User: The target is ECU07_0355, a protein from Encephalitozoon, and the binder is an antibody Fv.

Target sequence: MPWYHIQDKKLKLTVRAKPNARNTSIREVTDTEVVVNISAPPADNKANKELVEFISKMLKVPKSLIKIVAGTTCAIKTVVIGTWEGSAGDLEAAVGEMLE

Starting design: VH: DVQLQESGPSLVKPSQTLSLTCSVTGDSVTSDDWSWIRKFPGNRLEYMGYVRIDGSTYYNPSLKSRISITRDTSKNQYYLDLNSVTTEDTATYYCANLTFDYWGQGTLVTVSA VL: DIVLTQSPATLSVTPGNSVSLSCRASQSIKKNVHWYQQKSHESPRLLIKFNNLRLSGIPSRFSGSGSGTDFTLSINSVETEDFGMYFCQQFRKGRMTFGGGTKLEIK

Co-folded model of the target and the binder:
């Protein structure tokens, strides 16, 4: 599975979350995952909330369109943006700007 | 299966406008961002500019006063216009999407009197 | 503009040997570097995105390394099909630039 898929204006991301990081940023992009450093701790849904906020800011999409649909308690998560008006180019540019 | 094909003149005279067409098949021209790139004799590549899904454009500052990139959704095409060409604009011109997953085959344009 | 400087301009290698192609950025581009191959009479082919993401179908002998301003494309055990031009490219803040290229040729 590639790290993203866009179909019918729905964007799906495969994310590996790394909580307790110094700063929230994109650590790397692999063929199957985008690896995201999350400054929040893993406990009490804090890392998941910060991940959604980070993606919302990065893609300039409302948080309400962003859902973690799998892996809520796992490091590897499937995140869906319900309506994505951008292109693959917009996504890759946004990710590139957030690389550490 | 997305395919891109450049078309246009192979010879343009100095001071004229170079106009090229990229025909897109397998996807809508409004579903991606579209670029023009050129390769000079001597193999140097230059990124010329792009048009985004929302219709906004970016142009390389070295070309900004001379370049225009537009699209036609009914024909599923996008275009390059480069004004006031000189012999230094002789190059192979490529269309491609912004992520460079898809490229045209390239078309050589010679600027000569 | 961010200038990408590739060296050497030409690299001669006997098939089976390994090579390293250099790309230096005029300012930090973090890991936002992409590598392309272009053979004679062909369009450029994307090999590696974001410094180290090798695309599907690209042989594992290709790898990228570096960060900040200094980047390397490594080709382990060069094969005859690998000869051609190699370009680095960056895309920061909507602005895109290419390096001047390295020609990989048979020794």
């Amino acid at each position: 599975m590639p790290w993203y898929h866009i179909q019918d204006k729905k964007l799906k991301l495969t994310v590996r979350a790394k909580p307790n990081a110094r700063n929230t940023s994109i650590r790397e992009v692999t063929d199957t995952e985008v690896v995201v450093n999350i400054s929040a701790p893993p406990a009490d849904n804090k890392a998941n909330k910060e991940l959604v906020e980070f993606i919302s800011k990065m893609l300039k999409v409302p948080k309400s369109l962003i859902k973690i649909v799998a892996g809520t308690t796992c490091a590897i998560k499937t995140v869906v943006i319900g309506t994505w008006e951008g292109s693959a180019g917009d996504l890759e540019a946004a990710v590139g700007e957030m690389l550490e | 299966d997305v395919q891109l094909q450049e078309s246009g003149p192979s010879l343009v005279k100095p001071s004229q406008t170079l106009s090229l067409t990229c025909s897109v098949t397998g996807d809508s021209v409004t579903s991606d961002d579209w670029s023009w790139i050129r390769k000079f004799p001597g193999n140097r590549l230059e990124y010329m500019g792009y048009v985004r899904i929302d219709g906004s454009t970016y142009y390389n500052p070295s070309l900004k006063s001379r370049i225009s990139i537009t699209r036609d959704t009914s024909k599923n095409q996008y275009y390059l216009d480069l004004n006031s060409v000189t012999t230094e604009d002789t190059a192979t011109y490529y269309c491609a999407n912004l992520t460079f997953d898809y490229w045209g085959q390239g078309t050589l344009v010679t600027v000569s009197a | 503009d961010i200038v990408l400087t590739q060296s050497p301009a030409t690299l001669s290698v006997t098939p089976g040997n390994s090579v390293s192609l250099s790309c230096r950025a005029s300012q930090s581009i973090k890991k936002n570097v992409h590598w392309y191959q272009q053979k004679s009479h062909e369009s450029p082919r994307l090999l590696i995105k974001f410094n180290n993401l090798r695309l599907s179908g690209i042989p594992s002998r290709f790898s990228g390394s570096g960060s900040g301003t200094d980047f390397t494309l490594s080709i382990n055990s060069v094969e005859t099909e690998d000869f051609g031009m190699y370009f680095c490219q960056q895309f920061r803040k909507g602005r895109m630039t290419f390096g001047g290229g390295t020609k990989l040729e048979i020794k």

What does the site look like?

Expert: It centres on a helix running from about A88 to E97, together with the flanking loops and the neighbouring stretch R27 to D31. Acidic residues are plentiful, mixed with small ones such as G89 and G96 and nonpolar ones such as V29 and L99.

Target residues carry no prefix, while H: and L: mark the antibody's heavy and light chains, each numbered sequentially. All structures and binding effects here are model predictions, and experiments might show otherwise.

User: What does L:L53K do to the starting design?

Expert: It is predicted to weaken binding greatly. In CDR-L2, L:L53 rests against T30 and D31, whereas the lysine lies against V29 and T30 and makes no salt bridge to D31. This position probably suits a compact nonpolar side chain better than a long charged one, despite the acid nearby.

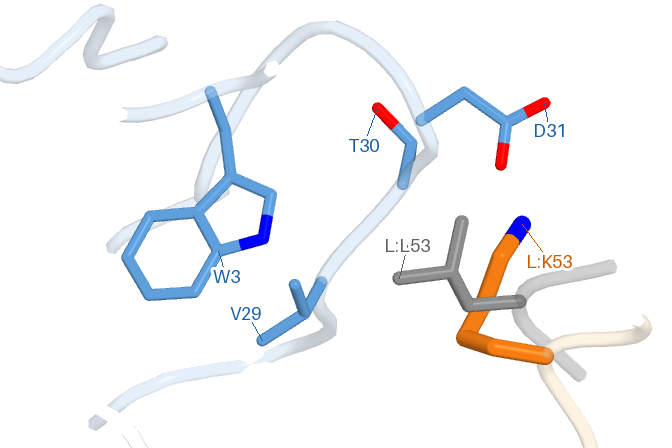
L:L53K beside W3, V29, T30 and D31, with the old side chain in gray, the new one in orange and target residues in blue. Here and below, any dashes link polar atoms that lie close in one sampled model; the text goes by what most predictions agree on, which may be fewer bonds.

User: What about L:F91S?

Expert: Predicted affinity is about the same. The CDR-L3 phenylalanine touches A93, while serine has no lasting contact with the target, and L:F50 also loses its contact with G96. The ring at L:91 seems to contribute little. The starting design remains the current lead.

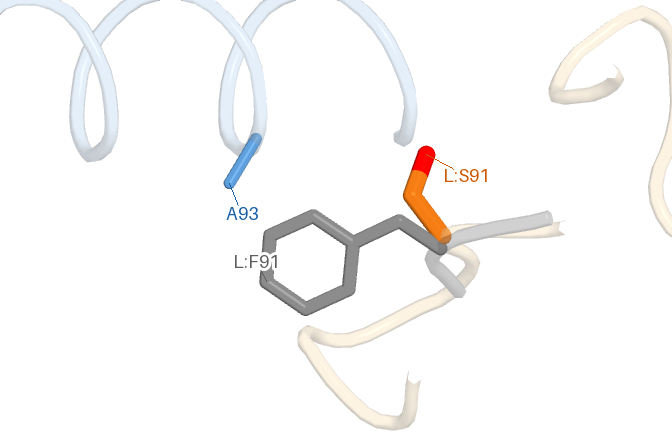
L:F91S next to target residue A93.

User: And L:F91L at the same position?

Expert: This design also ranks about level with the current lead, so it is not adopted. Leucine preserves the contact with A93, and L:F50 gains one with V95. Taken with the serine result, this suggests that the position tolerates smaller side chains, whether polar or nonpolar.

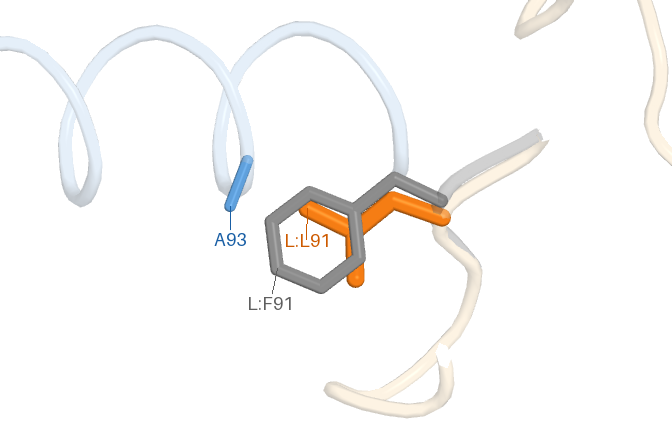
L:F91L next to target residue A93.

User: How does H:T99H fare?

Expert: It ranks worse. The CDR-H3 threonine sits against A88 and E92. Histidine leaves A88 to lie against G89 and E92, hydrogen bonding to E92 and to the G89 backbone. The new bonds may not repay the cost of stripping water from a larger polar group and fitting it in.

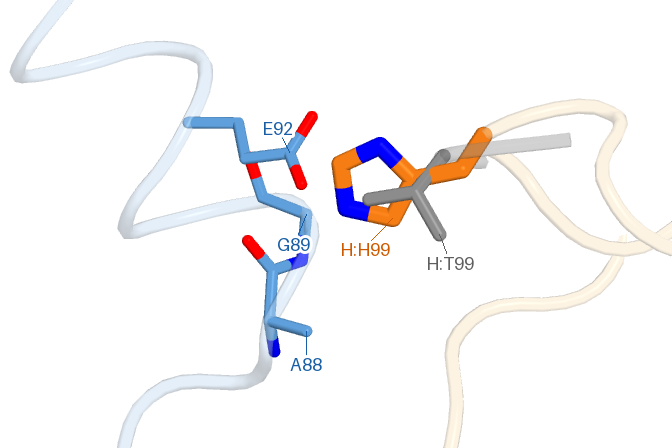
H:T99H with target residues A88, G89 and E92.

User: What happens with L:F50G?

Expert: Predicted affinity decreases sharply. This CDR-L2 ring lies across V29, E92, G96 and L99, spanning the helix and the adjacent strand. With glycine, the complex has no reliable predicted arrangement, so new contacts cannot be described. Since G96 has no side chain, it plausibly leaves a hollow that the ring fills and glycine cannot.

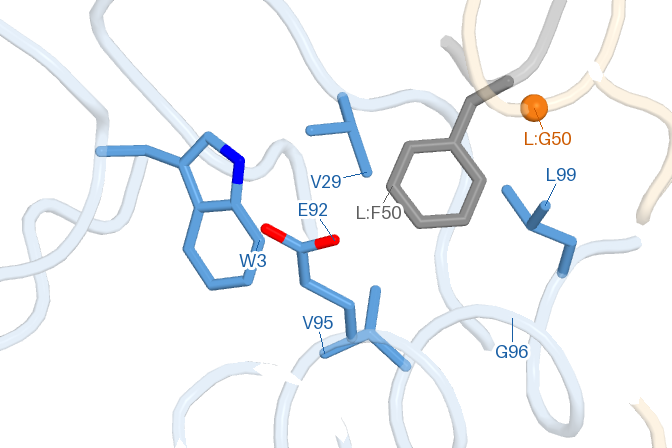
L:F50G among target residues V29, E92, G96 and L99.

User: What is the effect of H:I53S?

Expert: It is expected to reduce affinity. The CDR-H2 isoleucine leans on S87, which the shorter serine only grazes. The likely cost is lost packing against the loop leading into the helix.

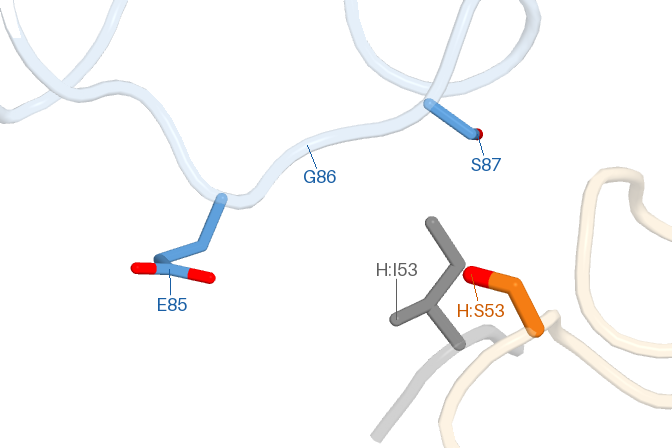
H:I53S beside target residues E85, G86 and S87.

User: How about H:D33Y?

Expert: The design ranks far worse. In CDR-H1, H:D33 hydrogen bonds to S87, although it sits near the like charge of D90. With tyrosine, the antibody cannot be placed on the target with confidence. Any relief from repulsion is presumably outweighed by the bulky ring or the loss of the aspartate's bond.

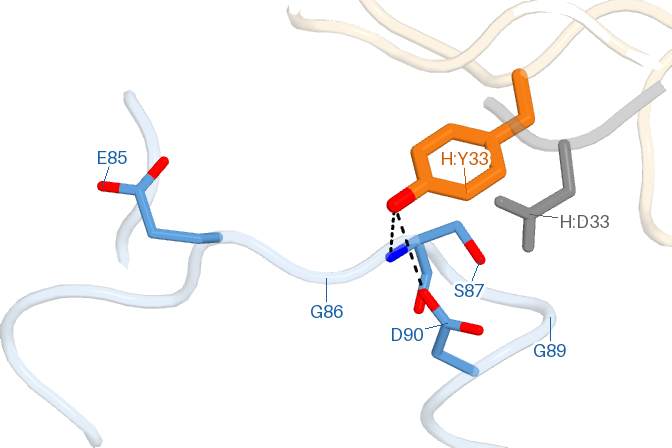
H:D33Y near target residues S87, G89 and D90.

User: And the combination H:D33Y/L:N32K/L:R92N?

Expert: It is predicted to weaken binding severely, and the binding geometry is again uncertain. Besides replacing H:D33, it removes the arginine that forms a salt bridge with E97 and puts lysine where L:N32 skims G96, E97 and L99. H:D33Y is already very damaging alone, so the light-chain mutations cannot be judged from this result.

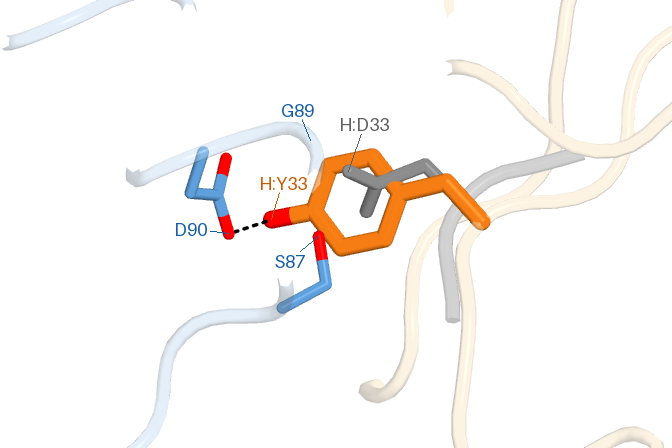
H:D33Y from the combined design, with target residues S87, G89 and D90.

User: What does L:L55M do?

Expert: Predicted affinity increases, and this design becomes the current lead. Neither leucine nor methionine at this CDR-L2 position makes steady contact with the target, so the contacts do not explain the gain.

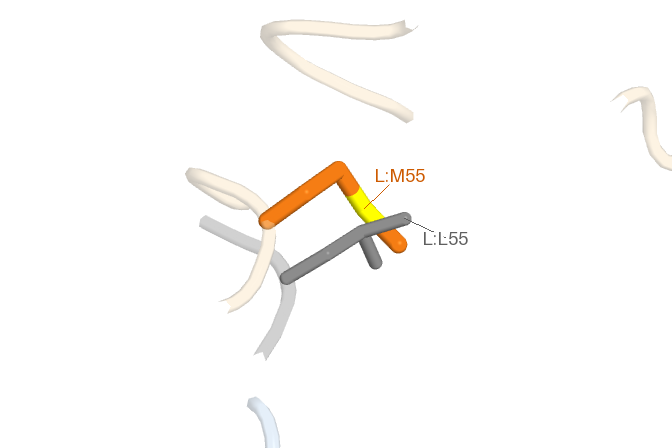
L:L55M, with no target residue close enough to be drawn.

User: With L:L55M carried forward, what about H:R52H/L:F50V/L:L53K?

Expert: The modelled interface deteriorates badly. H:H52 hydrogen bonds to D90, which the arginine only brushes in the current lead, and L:K53 keeps the T30 contact and forms a salt bridge with D31. However, L:V50 reaches only L99, giving up V29, E92 and G96. Packing also disappears between L:K31 and L99, L:K49 and E92, and L:R92 and E97. The loosened light chain probably outweighs the new polar bonds.

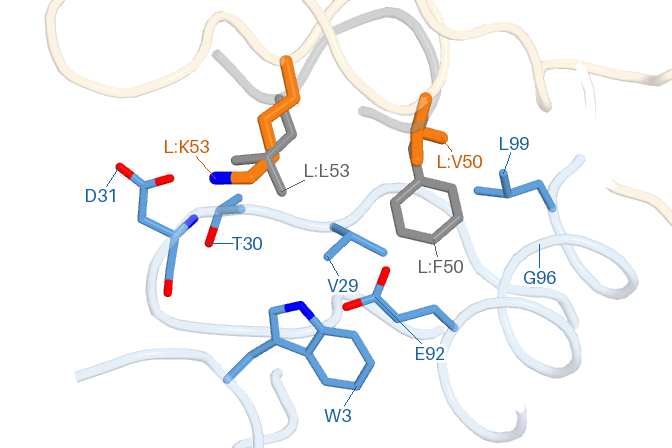
L:F50V/L:L53K with target residues V29, T30, D31, E92, G96 and L99.

User: How does L:F50H compare with the current lead?

Expert: It ranks far worse. Of the phenylalanine's partners, histidine retains just L99. In addition, L:R92 stops packing against E97, and the backbone hydrogen bond between L:K93 and E97 is lost. A smaller, more polar ring apparently cannot stand in for phenylalanine on this largely nonpolar patch.

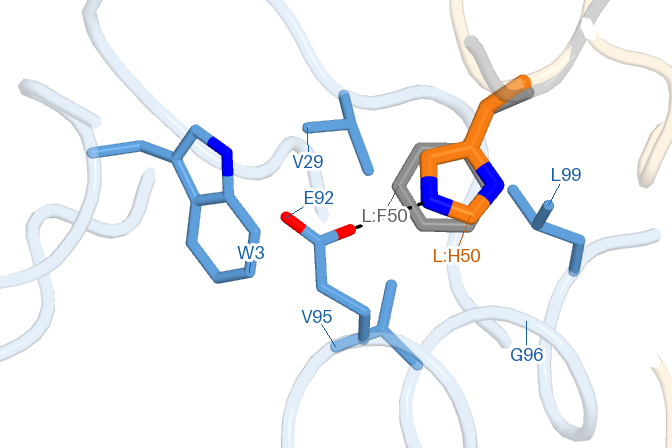
L:F50H among target residues V29, E92, G96 and L99.

User: What comes of H:D33Q/H:T99Y/L:R92Y?

Expert: Together they are expected to reduce affinity substantially. H:Q33 hydrogen bonds to D90 instead of S87, and H:Y99 lies on G89 and A93 instead of A88 and E92. L:Y92 still touches E97 but cannot form a salt bridge.

Elsewhere H:I53 gains G86, but H:D101 comes near the like-charged E92, and light-chain packing against V29, E92 and L99 is reduced. Poorer charge pairing and a shifted fit may both matter, though no one mutation can be blamed.

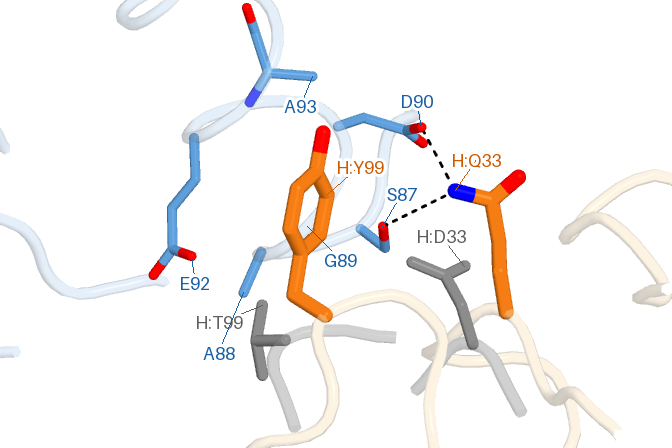
H:D33Q/H:T99Y with target residues S87, A88, G89, D90, E92 and A93.

User: And H:I53M/H:L98E/L:L53V?

Expert: Predicted affinity decreases steeply. H:M53 keeps the S87 contact, L:V53 trades D31 for V29 while keeping T30, and L:M55 now touches M1. In CDR-H3, where H:L98 just reaches G89, glutamate places a negative charge near D90. The light chain also loses contacts with E92, E97 and L99. Repulsion from D90 is a plausible contributor, but this design does not isolate it.

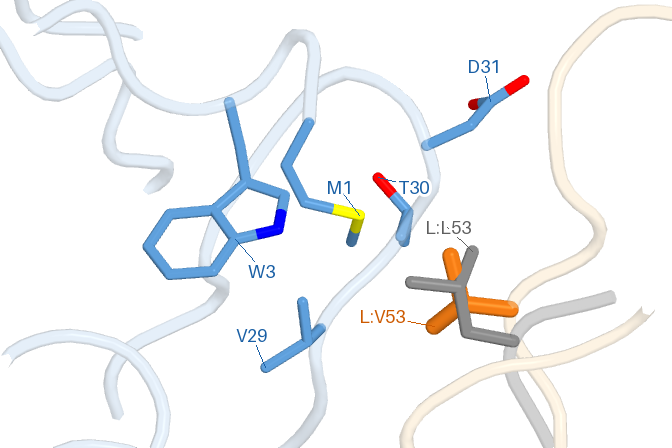
L:L53V with target residues V29, T30 and D31.

User: What does H:R52H do alone?

Expert: It is predicted to strengthen binding, and it joins L:L55M in the current lead. This CDR-H2 arginine forms a salt bridge with D90 in the starting design but hardly touches it once L:L55M is present. Histidine both rests against D90 and hydrogen bonds to it, perhaps because a shorter, less flexible side chain suits the distance. The earlier loss with H:R52H/L:F50V/L:L53K therefore probably comes from the light-chain mutations.

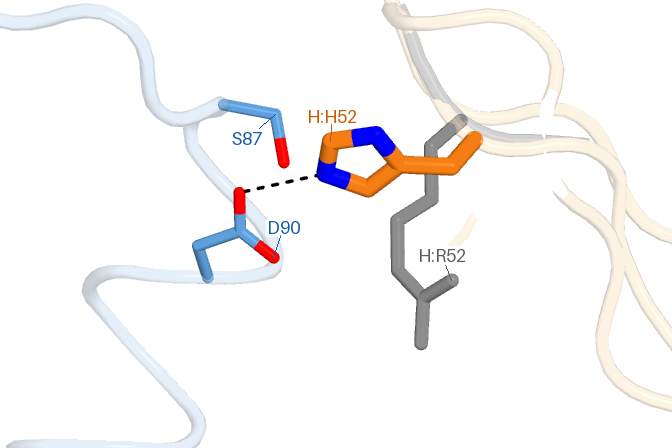
H:R52H beside target residues S87 and D90.

User: What about H:I53Y/H:L98R/L:N51L?

Expert: The modelled interface improves, and all three mutations enter the current lead. H:Y53 keeps the S87 contact, extends over G86 and hydrogen bonds to the E85 backbone. H:R98 settles against G89, which leucine only grazes, and forms a salt bridge with D90. Position L:51 has no stable target contact before or after.

H:H52 loses its packing against D90 but keeps the hydrogen bond. L:F50 adds V95, and L:K31 gains a salt bridge with E100 and a hydrogen bond to the R27 backbone. Fuller coverage of the loop and a complementary charge near D90 are plausible reasons for the gain, although the individual contributions are unresolved.

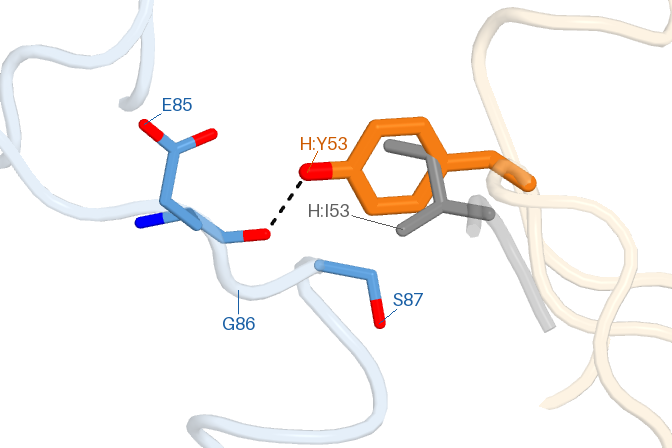
H:I53Y beside target residues E85, G86 and S87.

User: How does L:K30F/L:K49N/L:F91W fare?

Expert: It ranks far worse, so the current lead stands. L:K30 lies against L99 and E100, while phenylalanine keeps only E100. Framework residue L:K49 forms a salt bridge with E92, which asparagine scarcely reaches. L:W91 gives up the phenylalanine's contacts with E92 and A93 and merely brushes E97. The salt bridge from L:K31 to E100 also goes. Lost charge pairing, an oversized ring at L:91, or both could be responsible.

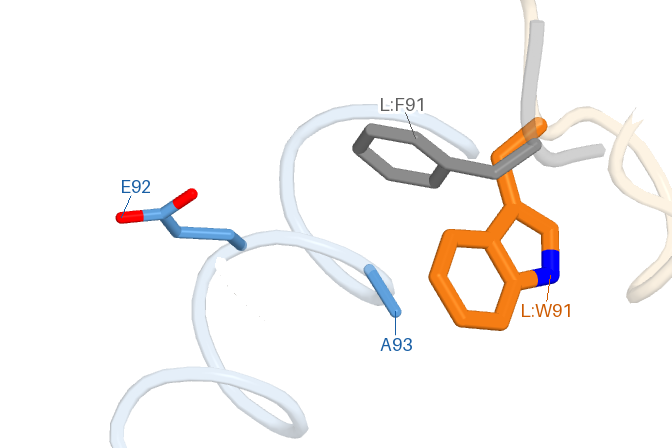
L:F91W with target residues E92 and A93.

User: Which design is best overall?

Expert: It is the one carrying H:R52H/H:I53Y/H:L98R/L:N51L/L:L55M. It ranks far better than the starting design, and its interface is predicted with confidence.

Final design: VH: DVQLQESGPSLVKPSQTLSLTCSVTGDSVTSDDWSWIRKFPGNRLEYMGYVHYDGSTYYNPSLKSRISITRDTSKNQYYLDLNSVTTEDTATYYCANRTFDYWGQGTLVTVSA VL: DIVLTQSPATLSVTPGNSVSLSCRASQSIKKNVHWYQQKSHESPRLLIKFLNLRMSGIPSRFSGSGSGTDFTLSINSVETEDFGMYFCQQFRKGRMTFGGGTKLEIK

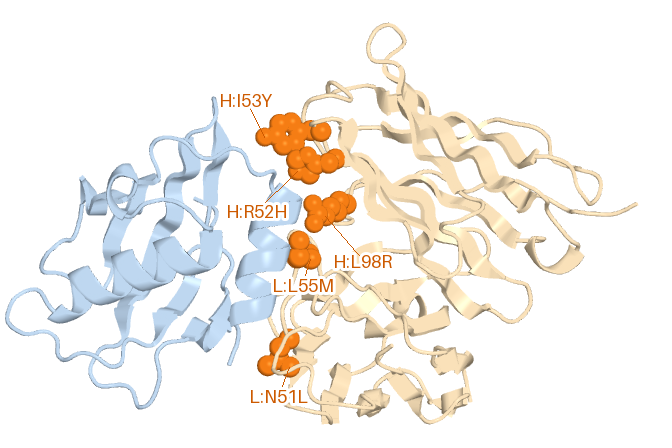
The whole final complex, with the target in pale blue, the binder in pale orange and side chains that differ from the start as orange spheres.

User: What does this target want from a binder?

Expert: The predictions favor a nonpolar anchor surrounded by partners for the target's acids. The clearest anchor is L:F50, covering V29, E92, V95, G96 and L99, with L:L53 alongside on V29 to D31. In the best design, positive side chains pair with the acids: H:R98 with D90, L:K49 with E92, L:R92 with E97 and L:K31 with E100. None of these pairs is tested by a single mutation.

Near the start of the helix, the predictions favor histidine at H:52 for bonding to D90, aspartate at H:33 for bonding to S87, and the compact threonine at H:99. Position H:53 appears to want a sizeable side chain, tyrosine in the best design. Methionine is favored at L:55 for no evident structural reason, and L:91 tolerates smaller residues.

They argue against shrinking L:F50 or making it polar, and against lysine at L:53, serine at H:53 and bulky rings at H:33 or H:99. More tentatively, since the evidence comes from combined mutations, they disfavor an acid at H:98 and the removal of positive charges facing E92 and E97.